# Editing a nanobody against an Actinomadura RAMA domain protein

The target is a RAMA domain-containing protein from Actinomadura, and the sequence used here may cover just one domain. The site is a patch of strands and neighboring loops, where hydrophobic side chains and exposed backbone lie among charged residues.

Target sequence: MIGFGDDPNSVLRRLAGLNATVSPRVGNRVEDQPNEHKDGKLLPLIEAGRLRAGDMLIWRRPRKKETYRATVTERGCIRLEDGEVFTDPSPAAAKLAGQQTNGWDAWKFDGTKLNDLK

Starting binder, a 114-residue nanobody: QVQLVESGGGLVQAGGSLRLSCAASGSVTSDDAMGWYRQAPGKQRELVAAISSDKPWGYADSVKGRFTLSRDNAKNTVYLQMNSLKPEDTAVYYCNVMTEKQYWGQGTQVTVSS

Co-folded model of the target and the binder:
Amino acid sequence: MIGFGDDPNSVLRRLAGLNATVSPRVGNRVEDQPNEHKDGKLLPLIEAGRLRAGDMLIWRRPRKKETYRATVTERGCIRLEDGEVFTDPSPAAAKLAGQQTNGWDAWKFDGTKLNDLK
Amino acid sequence: QVQLVESGGGLVQAGGSLRLSCAASGSVTSDDAMGWYRQAPGKQRELVAAISSDKPWGYADSVKGRFTLSRDNAKNTVYLQMNSLKPEDTAVYYCNVMTEKQYWGQGTQVTVSS
Repeated sequence: MIGFGDDPNSVLRRLAGLNATVSPRVGNRVEDQPNEHKDGKLLPLIEAGRLRAGDMLIWRRPRKKETYRATVTERGCIRLEDGEVFTDPSPAAAKLAGQQTNGWDAWKFDGTKLNDLK
Repeated sequence: QVQLVESGGGLVQAGGSLRLSCAASGSVTSDDAMGWYRQAPGKQRELVAAISSDKPWGYADSVKGRFTLSRDNAKNTVYLQMNSLKPEDTAVYYCNVMTEKQYWGQGTQVTVSS
């Protein structure tokens, strides 16, 4: 059985970063995320010691049978599994849900909503 | 509650290989993400790779093509195969399980001598 790691979800992030001979098929550095250099809304939580860069955030939607994951960047942004970086948790959640979503209530760190870390 | 048992770290010469493993027990299902982070002295902890539903993701750029993360869902165990090791891979490697809560292993030292 060889079912390990076959789905390209996280591999798409790696493949999108293909840099063999540049601009071959995507034409850009899909991994270039200018928001990663900006101060994100989670930065005050990092400065307060409530989060750290690299911490994983999880949003479980049991009724939808969906689980979303993200990481905290060095400047307090949120990076989704596909590599896209958002400065604010709410637009990140809204992208995943396909509708306006309060990311401060949706995303949790270690079982705690981001809103409760403030 | 989740318990993590890490193994496989150690000292290896550059160009060598190591295989880390981490078995999770307790309230863990195959839908929970597992993975590895590493932290070198004086550096921030970084995600090495994670795996969700047998789909690895988040490989650090510096390890792409050299490290392979896989998971045995029946045992809730992940394996990090580390090939072509370089001195810059020297770090403490931490296993991680994310359920509703994050669980961390104690860390295992990987040292790559030149």

Numbering runs sequentially along each chain and follows no antibody scheme. All structures and outcomes here are model predictions, untested by experiment.

At the start, the binder's CDR1 and CDR2 loops gather around target R69 and E81, while CDR3 reaches from target M56 and I58 to the loop holding D110 and G111. Framework residues Y37 and R45 meet target G54 and D55. Each design is built on, and compared with, the best one so far, called the template. Edits always refer to the binder.

## CDR1 and CDR2 beside target R69

The first design is S52R+P56M, in CDR2. Binder S52 hydrogen bonds to target R69 and E81, while P56 has no consistent partner. The prediction lists the effect on binding as unfavorable. The model cannot place this binder reliably. An arginine beside target R69 could be repelled, but the two edits cannot be judged separately.

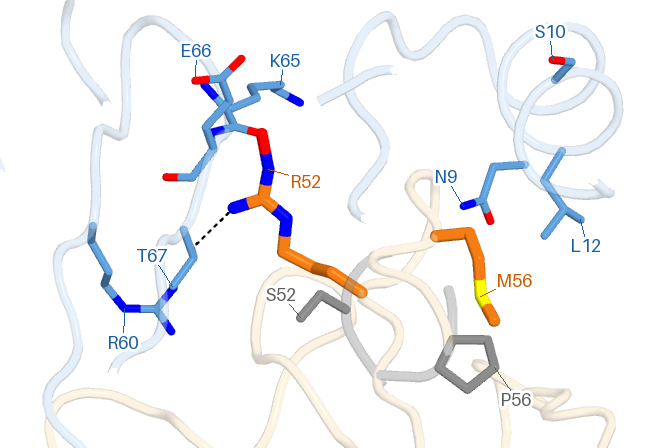
S52R+P56M, with old side chains in gray, new ones in orange, and target residues including R60, K65, E66 and T67 in blue. Only one of the repeated predictions is pictured each time, with dashes for its possible hydrogen bonds; some don't hold up in repeat predictions, and the text doesn't count them.

A33V enlarges a CDR1 alanine that rests against target R69. The computed binding call is a loss. No dependable pose emerges, so crowding by the branched side chain is only a guess, and one limited to this template.

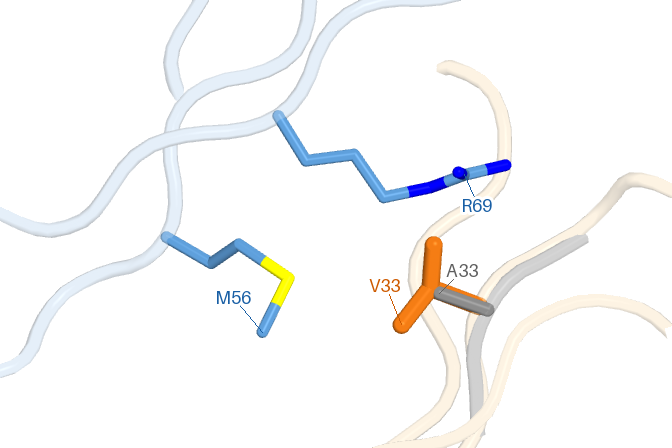
A33V laid onto the template's pose, with target M56 and R69.

K55L replaces a CDR2 lysine that makes no lasting contact with the target. By the model's estimate, the binder may well bind less avidly. Its placement becomes uncertain, and the contacts offer no explanation.

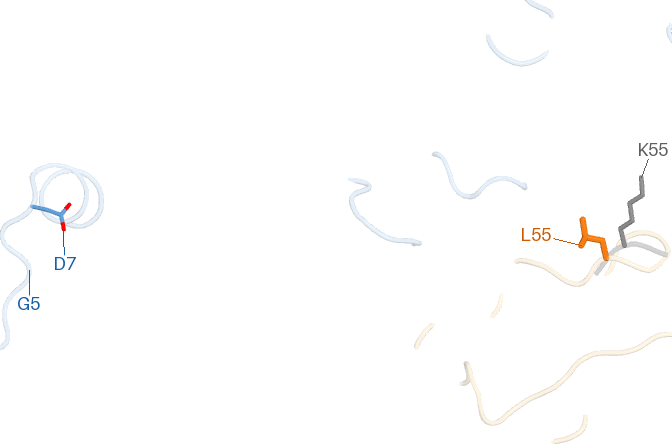
K55L with target G5 and D7.

A33E+K55Y changes both the alanine lying against target R69 and that unpartnered lysine. Under these edits, predicted affinity moves downward. Glutamate could in principle pair with target R69, but no trustworthy pose supports this. Either edit may be responsible, and the starting design remains the template.

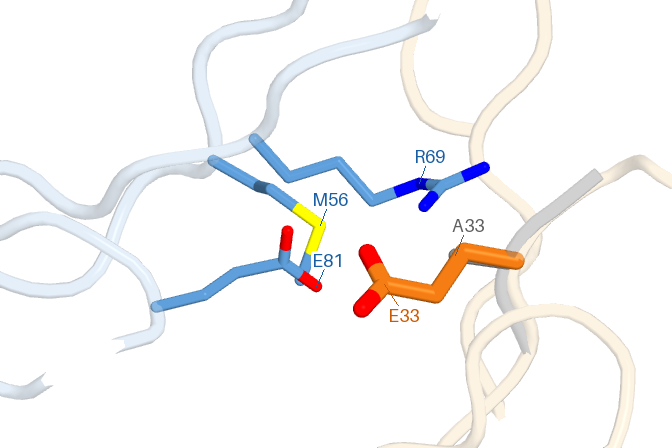
A33E laid onto the template's pose, with target M56, R69 and E81.

## CDR3 and the flank of CDR2

T99Q lengthens a CDR3 residue that only grazes target I58 and R60. Its predicted effect on binding is favorable, and the design becomes the template. Q99 itself just brushes target I58, but the binder repositions: its E100 now lies against target K108, while its M98 leaves target I58. The benefit probably comes indirectly, through how the loop sits.

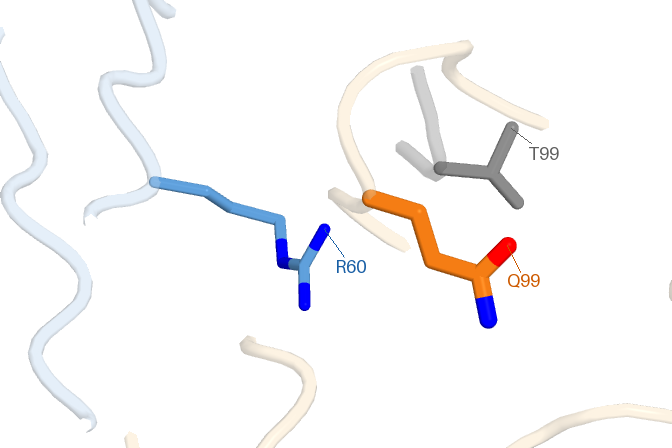
T99Q with target R60.

G58Y puts a ring on a CDR2 glycine that has no regular target contact. The modelled binding call is a loss. Y58 finds no steady partner either, the pose changes, and neighboring binder W57 loses its hydrogen bond to target E81. Glycine may allow a backbone shape that positions the tryptophan.

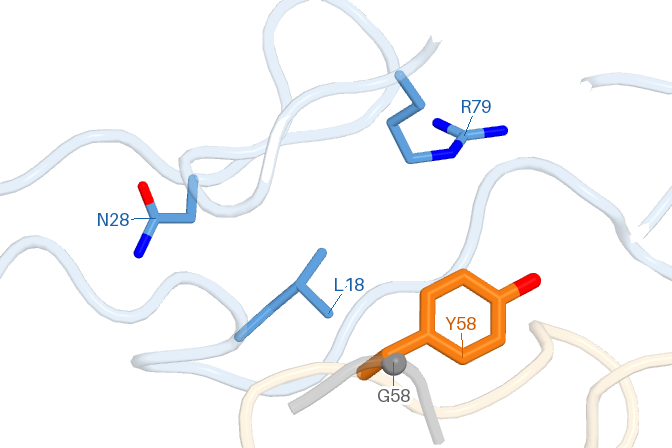
G58Y with target L18, N28 and R79.

Q99I+Q102S edits CDR3 twice. Binder Q99 skims target I58, while Q102 hydrogen bonds to the backbone of target M56 and, through its own backbone, to target D110. The binder is expected to hold the target less avidly. S102 keeps only the backbone bond, and I99 lightly touches target I58 and R60. In the altered pose, binder M98 and K101 gain packing on target I58 and D110, but E100 loses its packing on target R60 and K108 and its salt bridge to K108. The lost polar contacts may outweigh the gains, though neither edit is isolated.

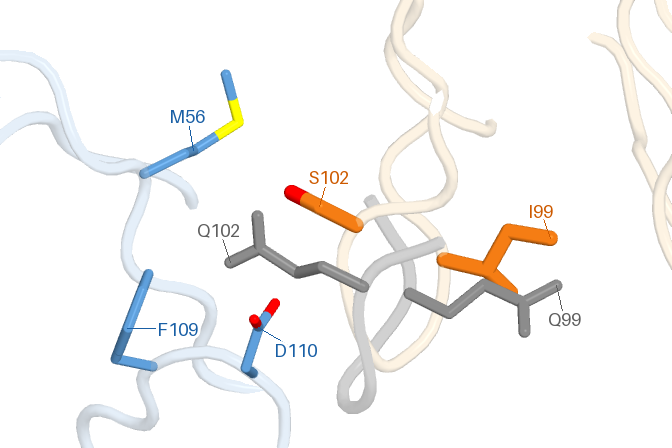
Q99I+Q102S with target M56, F109 and D110.

M98A trims a CDR3 methionine that leans on target M56. Computed affinity moves sharply upward, and M98A joins T99Q in the template. The binder resettles with A98 against both target M56 and I58. Since the smaller residue reaches more of this hydrophobic patch, methionine was plausibly too bulky to let the surfaces fit closely.

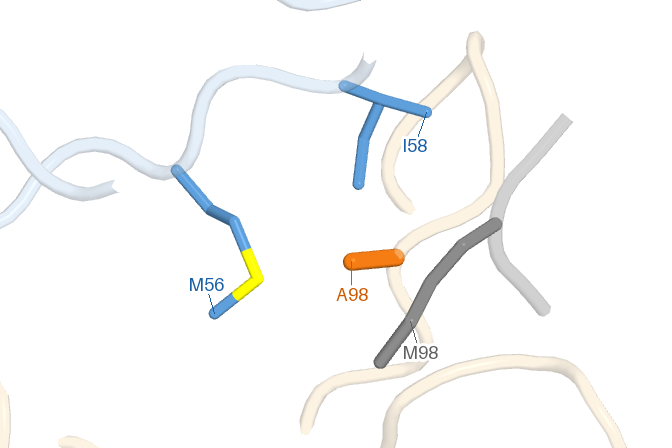
M98A with target M56 and I58.

## The surface around target M56, R69 and E81

A33V is now made on the T99Q+M98A template, where A33 still lies against target R69. The predicted effect on binding is about null, and the template stays. V33 touches target M56 as well as R69, while binder S52 loses its hydrogen bond to R69, so the changes may cancel. The same edit fares worse on the starting design, which suggests that CDR3 influences what CDR1 can accommodate.

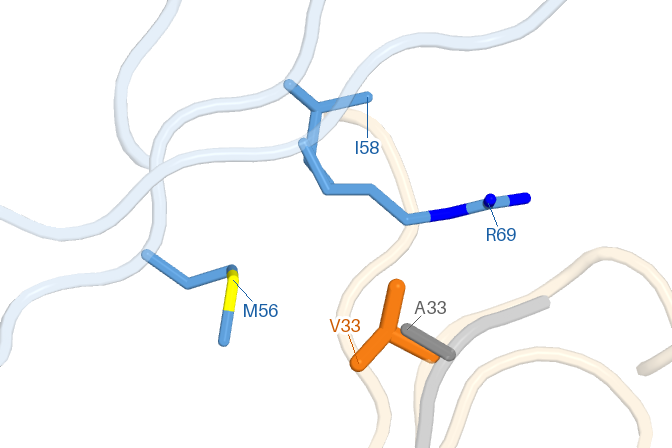
A33V with target M56, I58 and R69.

D31N removes the charge from a CDR1 residue whose backbone hydrogen bonds to target R69. The computed binding call is essentially no change, and the edit is not kept. N31 makes the same bond despite a shift in pose, as might be expected of a contact that does not use the side chain.

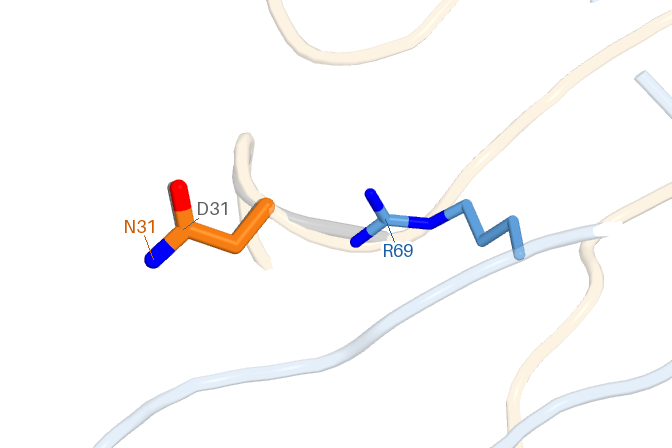
D31N with target R69, the old binder laid onto the new pose.

S52K replaces the serine that sits against target R69 and hydrogen bonds to both R69 and E81. In the model, the binder may well bind far less avidly. K52 still touches R69, bringing two positive charges together. The pose moves, the serine's bonds are gone, and binder W57 also loses its bond to target E81. Repulsion and extra length are likely causes, consistent with the earlier design containing S52R.

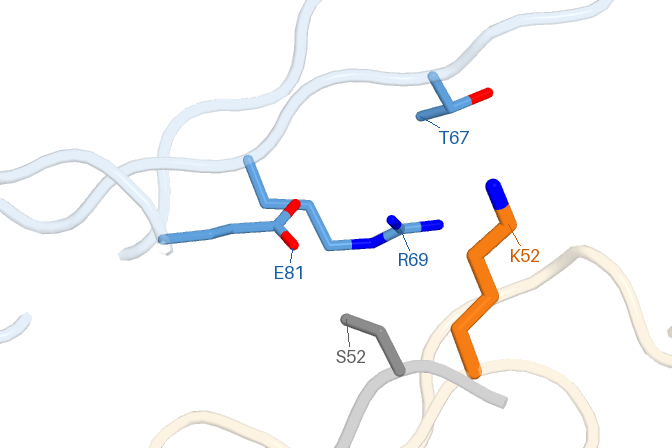
S52K with target T67, R69 and E81.

A33Y puts an aromatic ring where alanine meets target R69. Predicted affinity moves steeply downward. Y33 keeps that contact and hydrogen bonds to target E81, but the binder shifts: S52 loses its bonds to target R69 and E81, and W57 its bond to E81. The ring appears to win its own bond by displacing a better network.

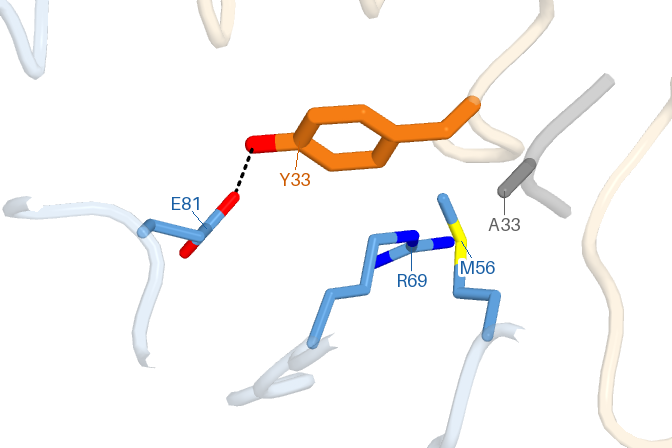
A33Y with target M56, R69 and E81.

A50E changes a CDR2 alanine in glancing contact with target M56. The prediction lists its effect on binding as strongly unfavorable. The complex has no reliable arrangement to inspect. One possibility is that a larger, charged side chain fits poorly beside the hydrophobic methionine.

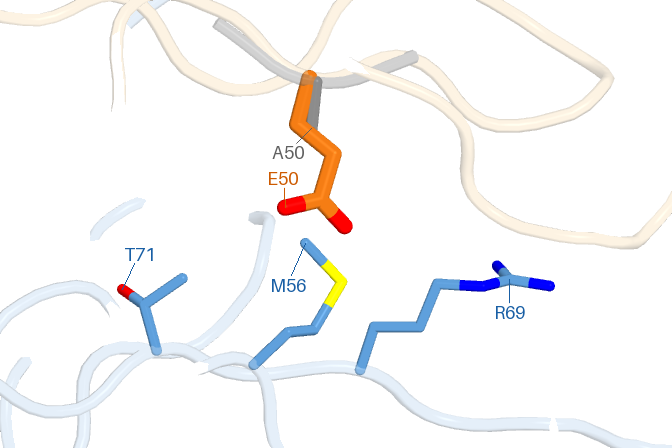
A50E laid onto the template's pose, with target M56, R69 and T71.

## Side chains along the target's strands

Q102G removes the CDR3 side chain that hydrogen bonds to the backbone of target M56; Q102 also rests on target D110. The modelled binding call is a loss. The pose changes, and G102 retains only its backbone bond to D110. Serine also misses the bond to M56, so glutamine's reach probably matters, and glycine may loosen the loop as well.

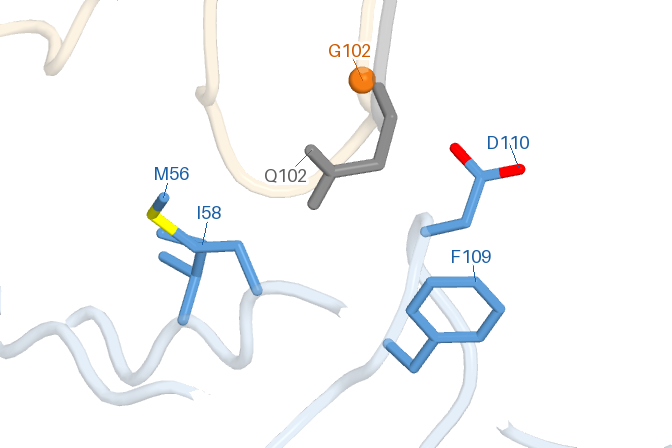
Q102G with target M56, I58, F109 and D110.

W57Y swaps one aromatic for another in CDR2. The tryptophan covers target M56, R69, T71 and E81, and hydrogen bonds to E81. With this edit, the binder is predicted to bind much less avidly. In a shifted pose, Y57 touches only M56 and E81 and makes no hydrogen bond. Tyrosine seems unable to match the indole's breadth or the placement of its NH donor.

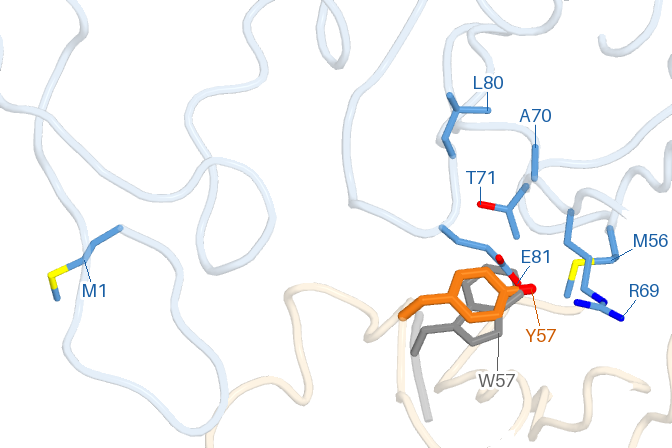
W57Y with target residues including M56, R69, T71 and E81.

A33V+S52T adds branching to two residues that lie against target R69, with S52 also hydrogen bonding to target R69 and E81. Computed affinity moves upward, and both edits enter the template. The pose adjusts, V33 spans target M56 and R69, and T52 keeps the packing on R69 and the bond to E81, though not the bond to R69. A33V alone is neutral on the same template, so the gain appears to need S52T, by itself or together with valine. Threonine may fill the space better while preserving a hydroxyl for E81.

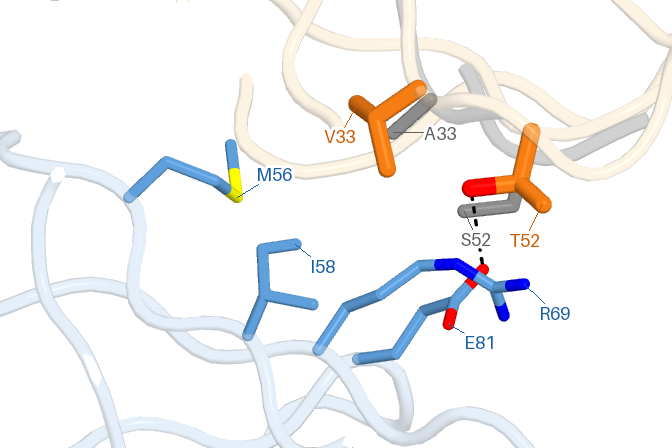
A33V+S52T with target M56, I58, R69 and E81.

## The outskirts of CDR1 and CDR2

V28I slightly enlarges a CDR1 residue with no persistent target contact. Its predicted effect on binding is roughly null, so the template keeps valine. I28 is likewise unengaged. The pose shifts and binder V33 slips off target M56, apparently at little cost.

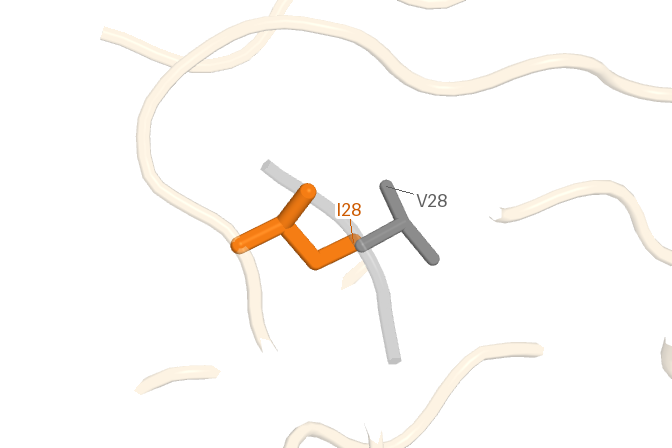
V28I, with no target residue near enough to be drawn.

Y59S removes a CDR2 ring that has no consistent partner on the target. The computed binding call is a large loss. S59 just grazes target V26, and the binder reorients so that its R45 lies against target R52. Binder T52 loses its contacts with target R69 and E81, and W57 loses its bond to E81. The tyrosine may support the shape of CDR2 from within the binder.

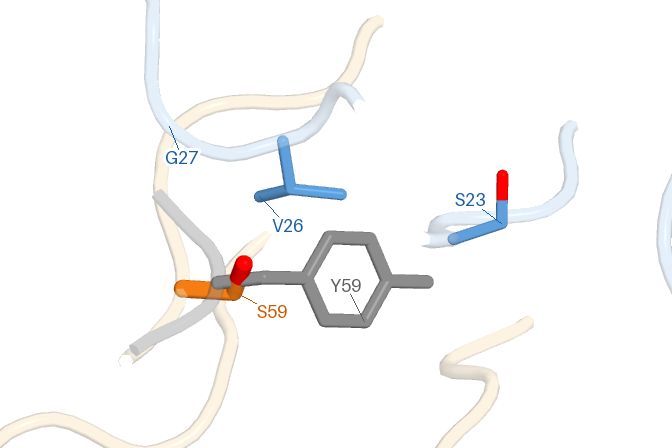
Y59S with target S23, V26 and G27, the old binder laid onto the new pose.

Y59I replaces the same unpartnered tyrosine with a branched hydrophobic residue. Predicted affinity moves downward. The pose changes and I59 forms no stable target contact, so direct contacts do not explain the result. The drop is milder than with serine, which would fit isoleucine supplying part of the ring's supporting bulk.

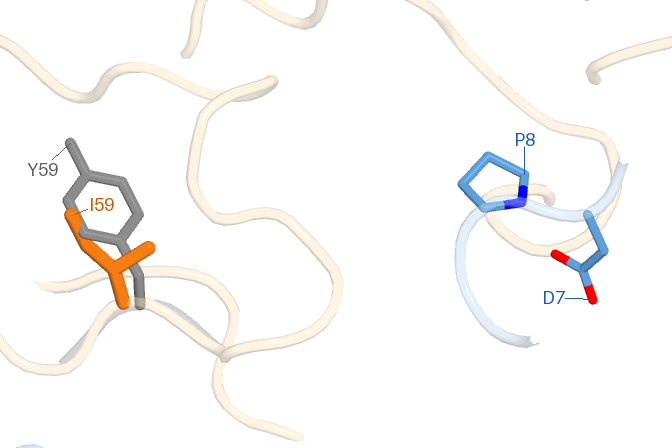
Y59I with target D7 and P8.

## The whole interface

The best design overall is A33V+S52T+M98A+T99Q. It is predicted to bind far better than the starting nanobody, and its interface is modelled with confidence.

Final sequence: QVQLVESGGGLVQAGGSLRLSCAASGSVTSDDVMGWYRQAPGKQRELVAAITSDKPWGYADSVKGRFTLSRDNAKNTVYLQMNSLKPEDTAVYYCNVAQEKQYWGQGTQVTVSS

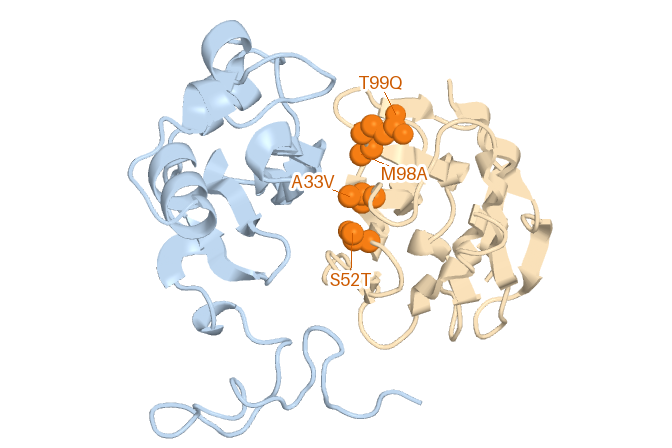
The final complex, with the target in pale blue, the binder in pale orange, and the side chains that differ from the start as orange spheres.

Around target M56, R69 and E81, the predictions favor tryptophan at binder position 57 and a short hydroxyl side chain at 52, both hydrogen bonding to E81. Position 33 suits a small hydrophobic residue, with V33 plus T52 the best pairing tried. In CDR3, they favor alanine at 98 against target M56, glutamine at 99, seemingly for its effect on the pose, and glutamine at 102 to reach the backbone of M56.

Binder E100 adds a salt bridge to target K108 and backbone bonds to target D110 and G111. Framework Y37 bonds to the backbone of target G54, and R45 pairs with target D55 despite the nearby positive charge of target R52. These three binder positions are never edited, so their preferences remain open.

The predictions disfavor a long positive side chain at 52, tyrosine at 33 or 57, glutamate at 50, and a shortened residue at 102. They also favor keeping binder K55, G58 and Y59, where every replacement tried lowers predicted binding even though none of the three steadily touches the target.